# Side-chain edits in a minibinder against a Paenibacillus DUF1722 protein

The target was a DUF1722 domain-containing protein from Paenibacillus.

Target sequence: MWEVMCEAKNNWQPDSEQIALKQSKKQAEQFWASNKYDVMARGYASYKQISARYRDASTAADYEAAMHSISHTLSVLPYTMKGLRTSVEHMWGYVSKHVHEEERAVFQHIFDTLEWQSETSELEPDAFETAAPLLLLIQEFAIKYDVTYIKQTMANSFPRLAENHQQDHN

Starting minibinder: SKREKLVRALIKRVIADIELLTLLTRSYEREGEEYTREMIERQSRFLIRSIRKLRRNIILLRREIRERRRRS

The predicted pose of the binder on its target:
């Protein structure tokens, strides 16, 4: 009797909680990878806060809460020039070593041309439109040079880049 | 003025948008990739919006200049 119970324990499969945790973690990590630079583009503080939630997560509920905070951030925080600059710089760090010198020079010229800290943002407050050409160029290069991490991340983030969702004229 | 600074920045932005569109067009001519064609279409829309934004701010700048001259 006792040995049969011990053998059953030795042949034990992961319980439903272990399976649920593993699935929750995988889903949450994929969700973060798909959205981290979109979050960063809204504010580096939000990126760091969510990143810390992932680092400290140990239960399925922790991962679910982390995903919720991502969705909340994406729904309520606007893009900022400072956040977009930081996000562009981070993504460019993955891409820049794979492009040709001419392409790198064009990227750098456009980057240097933009008014990242302009007080004029009060008059034209759409930060995303300001940075959009650099985001587009990073996406083009990630696809062209098969920079997998950035290609996958950008395929599911920055939805305004993929579609003309800007407000109509006026 | 802030408006004047914005107009100058928007001119630089339109030039940058054209440079990016040129890069994408050359890439498409060379390689013919569908994703590059899609990016050309998206960038063309961004360029049009940048030009409209520049035009709007030039109109507003001219109004501001006229108002300053009238008050002086």
């Amino acid at each position: 009797m006792w040995e049969v119970m011990c053998e059953a324990k030795n042949n034990w499969q992961p319980d439903s909680e272990q399976i649920a945790l593993k699935q929750s973690k995988k889903q949450a990590e994929q969700f973060w990878a798909s959205n981290k630079y979109d979050v960063m583009a809204r504010g580096y503080a939000s990126y760091k806060q969510i990143s810390a939630r992932y680092r400290d997560a140990s239960t399925a509920a922790d991962y679910e809460a982390a995903m919720h905070s991502i969705s909340h951030t994406l729904s309520v925080l606007p893009y900022t020039m400072k956040g977009l600059r930081t996000s562009v710089e981070h993504m460019w760090g993955y891409v820049s070593k794979h492009v040709h010198e001419e392409e790198r020079a064009v990227f750098q010229h456009i980057f240097d041309t933009l008014e990242w800290q302009s007080e004029t943002s009060e008059l034209e407050p759409d930060a995303f439109e300001t940075a959009a050409p650099l985001l587009l160029l990073i996406q083009e290069f990630a696809i062209k040079y098969d920079v997998t991490y950035i290609k996958q991340t950008m395929a599911n983030s920055f939805p305004r880049l993929a579609e003309n969702h800007q407000q109509d004229h006026n | 003025s802030k408006r004047e600074k914005l107009v100058r920045a928007l001119i630089k932005r339109v030039i940058a948008d054209i440079e990016l569109l040129t890069l994408l067009t050359r890439s498409y001519e060379r390689e013919g990739e569908e994703y590059t064609r899609e990016m050309i279409e998206r960038q063309s829309r961004f360029l049009i919006r940048s030009i409209r934004k520049l035009r709007r701010n030039i109109i507003l700048l001219r109004r501001e200049i006229r108002e300053r001259r009238r008050r002086s």

All structures and binding outcomes described here were computed, and none was measured in an assay.

## The binder's N-terminus and second helix

The first mutant carried K2E, at a first-helix lysine that lay against target E119 and formed a salt bridge with target E122. Against the reference (the best design so far, here the starting binder), it was predicted to lose on affinity. No reliable pose emerged, and the edit was dropped. A carboxylate would plausibly be repelled by these glutamates.

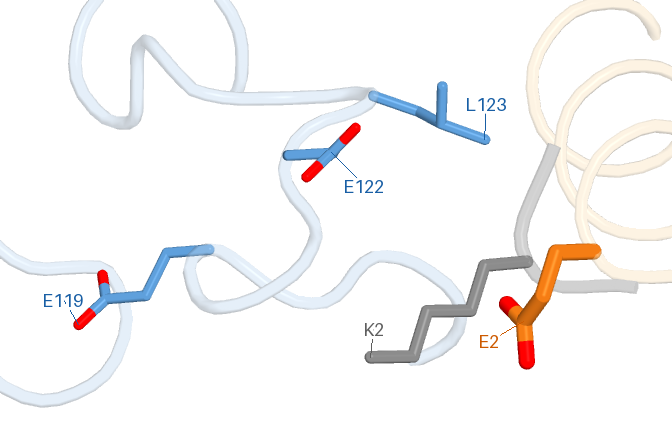
K2E near target E119, E122 and L123, with the old side chain gray, the new one orange and target residues blue. The close-ups each come from a single predicted structure, whose polar contacts are dashed; a bond that most other predictions lack is treated as absent in the text.

R56F replaced a second-helix arginine that paired with target E124. Its predicted effect on binding was negative. F56 found no lasting partner, and although binder K53 took up E124, binder K5 lost its bridge to target E119. Removing positive charge beside an acidic surface probably contributed.

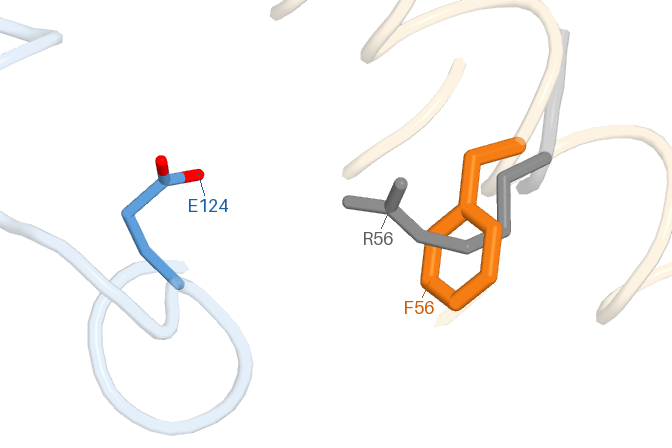
R56F beside target E124.

The binder was next changed by R45I, at a second-helix residue that only grazed target N164. No net effect on predicted binding followed, and R45 was kept. Isoleucine made equally faint contact, suggesting that this position contributed little.

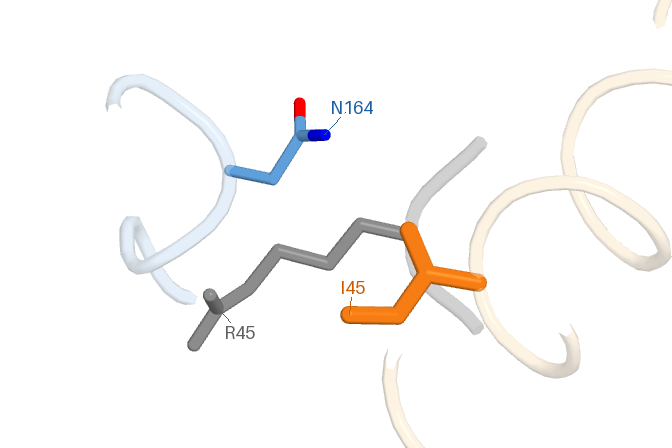
R45I beside target N164.

F46I altered the neighbouring residue, whose ring rested against target E129, A132 and L161. Predicted binding went down. The mutant could not be placed with confidence, so contacts offered no explanation, though the starting interface may have depended on the ring's broad surface.

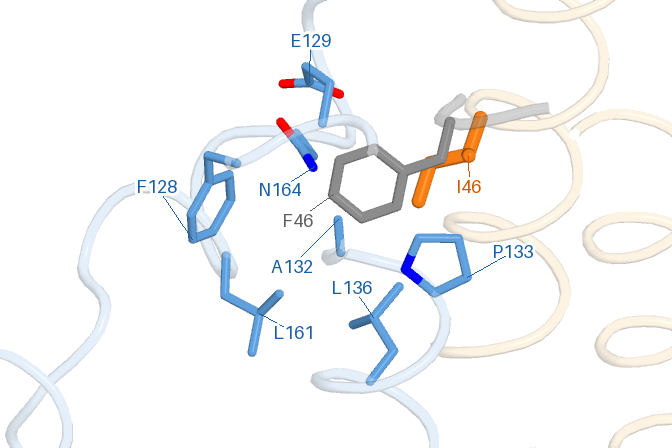
F46I among target F128, E129, A132 and L161.

## Contacts around target P133, E115 and E140

D17F replaced a first-helix aspartate at the very edge of contact with target P133. The mutant was predicted to win on affinity by a large margin and became the reference. F17 settled against P133, while binder K12 and R13 gained salt bridges to target E115 and E124, and R13 gave up its backbone hydrogen bonds to target E129 and T130. Aromatic rings stack well on proline, and removing a carboxylate from this nonpolar spot probably helped too.

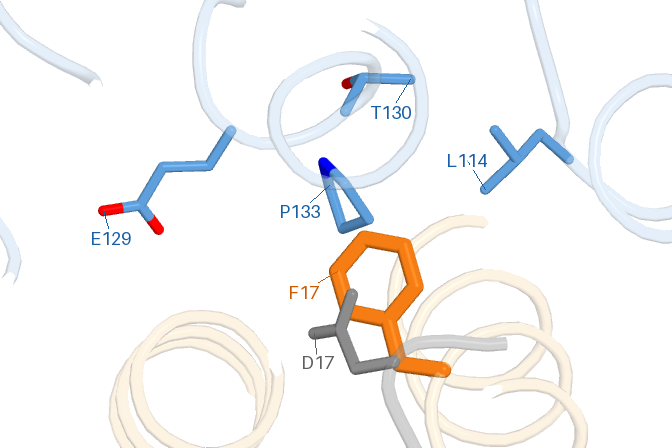
D17F near target L114, E129, T130 and P133.

A9L enlarged a first-helix alanine lying against target E115. The modelled effect on binding was negative. L9 reached target T113 as well, but the pose shifted, and binder K2 and R3 lost hold of target E122 and L123. Leucine was probably too bulky for so close an approach.

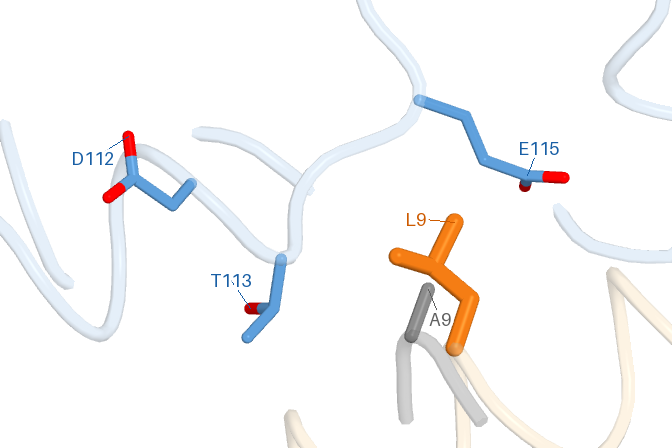
A9L near target D112, T113 and E115, with the old binder laid onto the new pose.

The D17F reference was then changed by M39V, at a second-helix methionine spanning target L136, L137 and E140. What followed was a large impairment of predicted binding. V39 touched only E140, and the binder moved, losing N-terminal contacts with target E119, T120 and L123. The short, branched valine apparently could not reach the leucines.

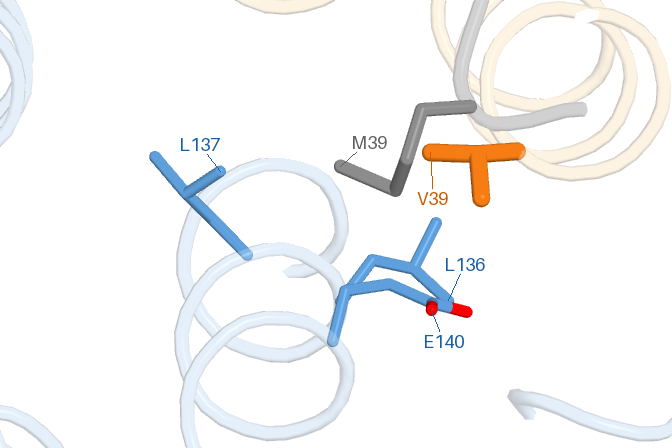
M39V facing target L136, L137 and E140.

## The first helix near target V106 and L137

The next mutant combined K12L, L23V and R56L. In the reference, K12 paired with target E115, L23 lay against target V106, and R56 no longer had a stable partner. Predicted binding went down sharply. L12 merely brushed target T113, V23 met target E102, E103 and V106, and L56 stayed free, while the pose shifted and N-terminal contacts were lost. The broken salt bridge and reduced positive charge were plausible causes, but no single edit could be blamed.

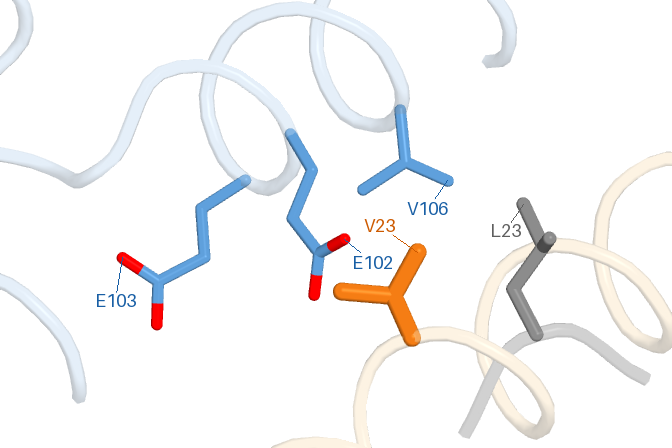
L23V near target E102, E103 and V106.

L20F replaced a first-helix leucine nestled against target I110 and L137. The mutant tied with the reference on predicted affinity and was not retained. F20 added target V106 and P133, but binder A16 lost target I110 and binder A9 lost target E115. The patch seemed to accept a larger hydrophobe, with gains offset nearby.

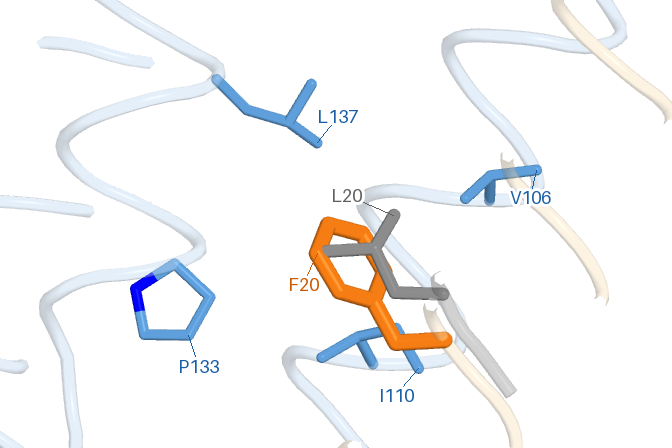
L20F among target V106, I110, P133 and L137.

L20Y placed tyrosine at that same leucine's site beside target I110 and L137. Its predicted effect on binding was strongly negative. Y20 kept only L137, and binder K2, L6 and A16 also lost contacts. Because phenylalanine had been tolerated, the likely cause was the hydroxyl, which is costly to bury without a hydrogen-bond partner.

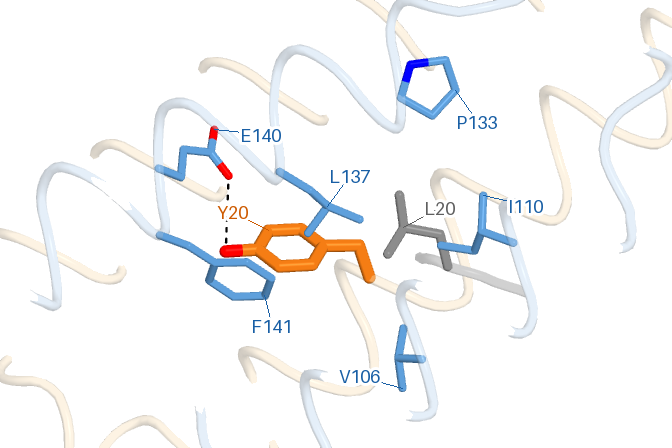
L20Y among target V106, I110, L137 and F141.

## Contacts near target A132, E103 and H109

The binder was changed by F46Q, at a ring that now covered target A132, P133 and L136. A large impairment of predicted binding followed. Q46 retained A132 and L136, but the pose shifted and binder K2 and R3 came away from target E122 and L123. A polar amide was presumably ill suited to this nonpolar surface.

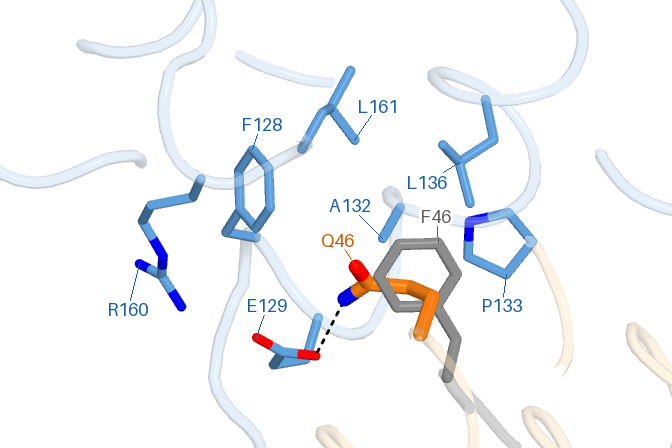
F46Q near target A132, P133 and L136.

L23F, E31D and Y35H were introduced together. In the first helix, L23 touched target V106 and E31 had no persistent contact; in the second, Y35 leaned on target K144. Predicted binding went up, and the triple mutant became the reference. F23 spread across target E102, E103 and V106, whereas D31 and H35 made no stable contact in this model. The broader ring was a plausible contributor, but no edit was tested alone, and V23 had reached the same residues in a mutant that fared poorly.

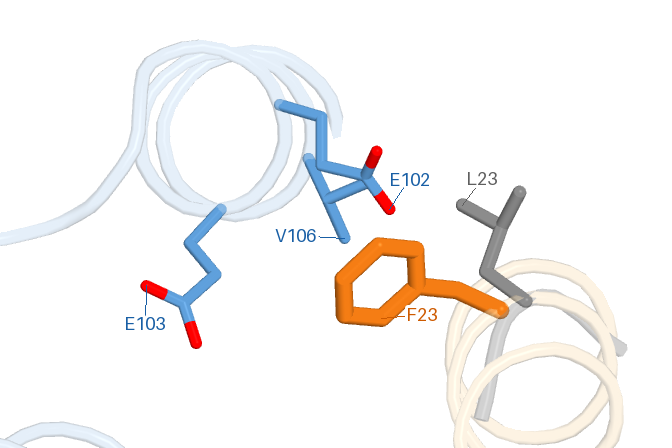
L23F near target E102, E103 and V106.

E19D shortened a first-helix glutamate that lay against target H109 and hydrogen-bonded to it. The mutant was predicted to tie with the reference on affinity, so E19 stayed. D19 preserved both interactions, suggesting that either carboxylate could reach the histidine.

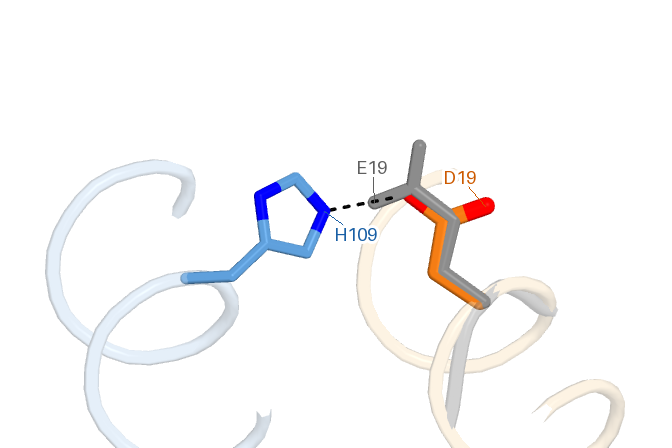
E19D beside target H109.

## The second helix near target L136

Q43A trimmed a glutamine that touched target P133 and L136 and hydrogen-bonded to the P133 backbone. The computed effect on binding was positive, and the edit was carried forward. A43 hardly reached L136, while binder K12 gained packing against target T113 and E115, binder R13 against target E129, and binder K5 lost target E119. These contacts did not clearly explain the gain; removing a polar group from a hydrophobic patch may have outweighed the lost hydrogen bond.

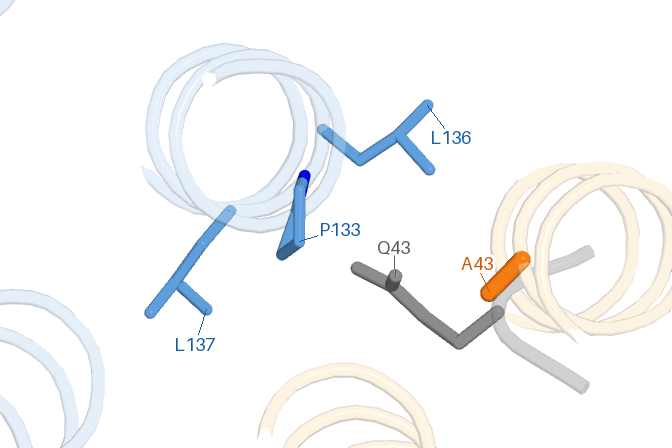
Q43A near target P133, L136 and L137.

The new reference was changed by F46I, revisiting a ring that now touched target F128, E129, A132 and L161. This time no net effect on predicted binding followed, and F46 stayed. I46 held A132 and L161, and binder K5 regained target E119. The edits accumulated since the start may have made the ring dispensable, provided the position stayed hydrophobic.

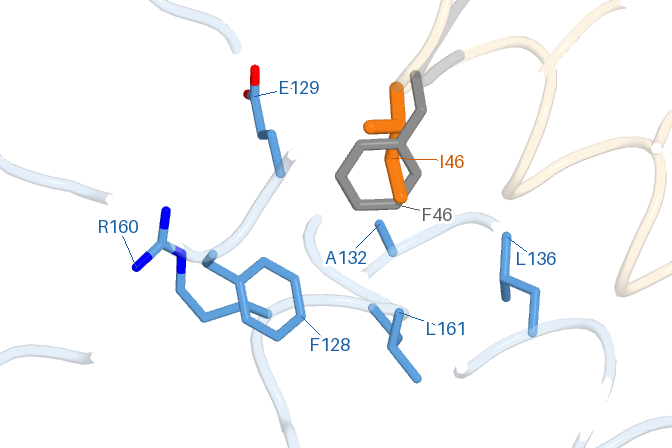
F46I among target F128, E129, A132 and L161.

M39Y replaced the methionine that now lay along target Q139 and E140. Predicted binding stayed put, and the edit was not adopted. Y39 contacted target L136, Q139 and I143 and hydrogen-bonded to Q139, while binder R42 lost its own bond to that residue. Tyrosine apparently supplied the reach that valine had lacked, but merely traded one hydrogen bond for another.

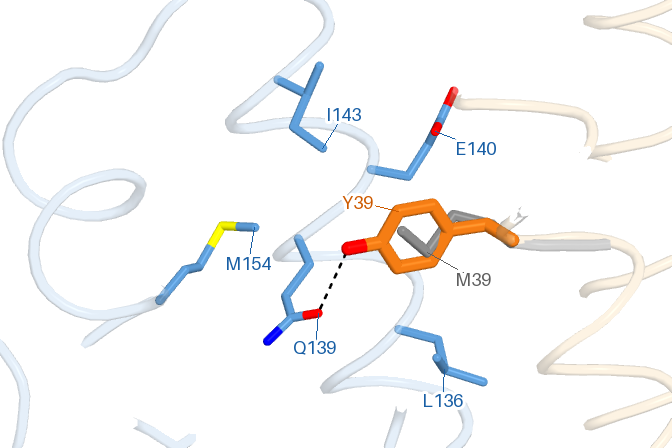
M39Y near target L136, Q139, E140 and I143.

## The interface as a whole

The best design carried D17F, L23F, E31D, Y35H and Q43A. It was predicted to bind far better than the starting binder, with a confidently modelled interface.

Final minibinder: SKREKLVRALIKRVIAFIELLTFLTRSYERDGEEHTREMIERASRFLIRSIRKLRRNIILLRREIRERRRRS

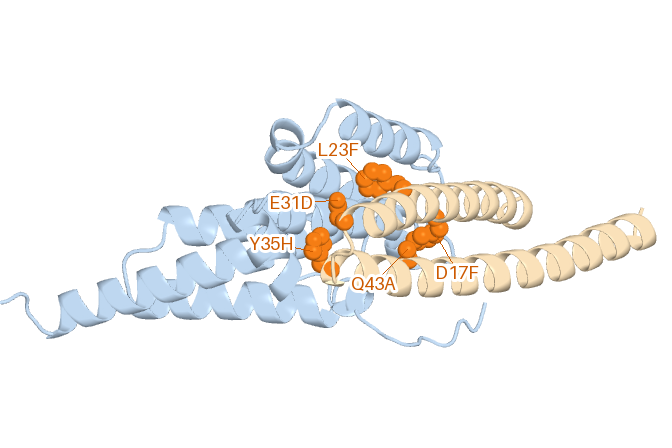
The final complex, with the target pale blue, the binder pale orange and side chains that differ from the start as orange spheres.

The predictions favored a hydrophobic centre over target V106, A132, P133, L136 and L137. Phenylalanine at binder position 17, against P133, gave the largest predicted gain. Position 20 suited leucine or phenylalanine, and position 39 a side chain with reach, such as methionine or tyrosine. Position 46 needed a hydrophobe, with phenylalanine safer than isoleucine, and alanine was favored at 9 and 43. F23 covered target V106, L137 and F141 in the final model, although its benefit was never isolated.

Around this centre, the predictions favored positive charge facing the target's glutamates. Binder K12 paired with target E115, and binder R13, R49 and K53 with target E124 or E129, while either acid at binder position 19 served target H109. The choices to avoid, on these predictions, were glutamate at binder position 2, phenylalanine in place of R56, leucine at 9, valine at 39, and polar groups in the hydrophobic centre, such as tyrosine at 20 or glutamine at 46.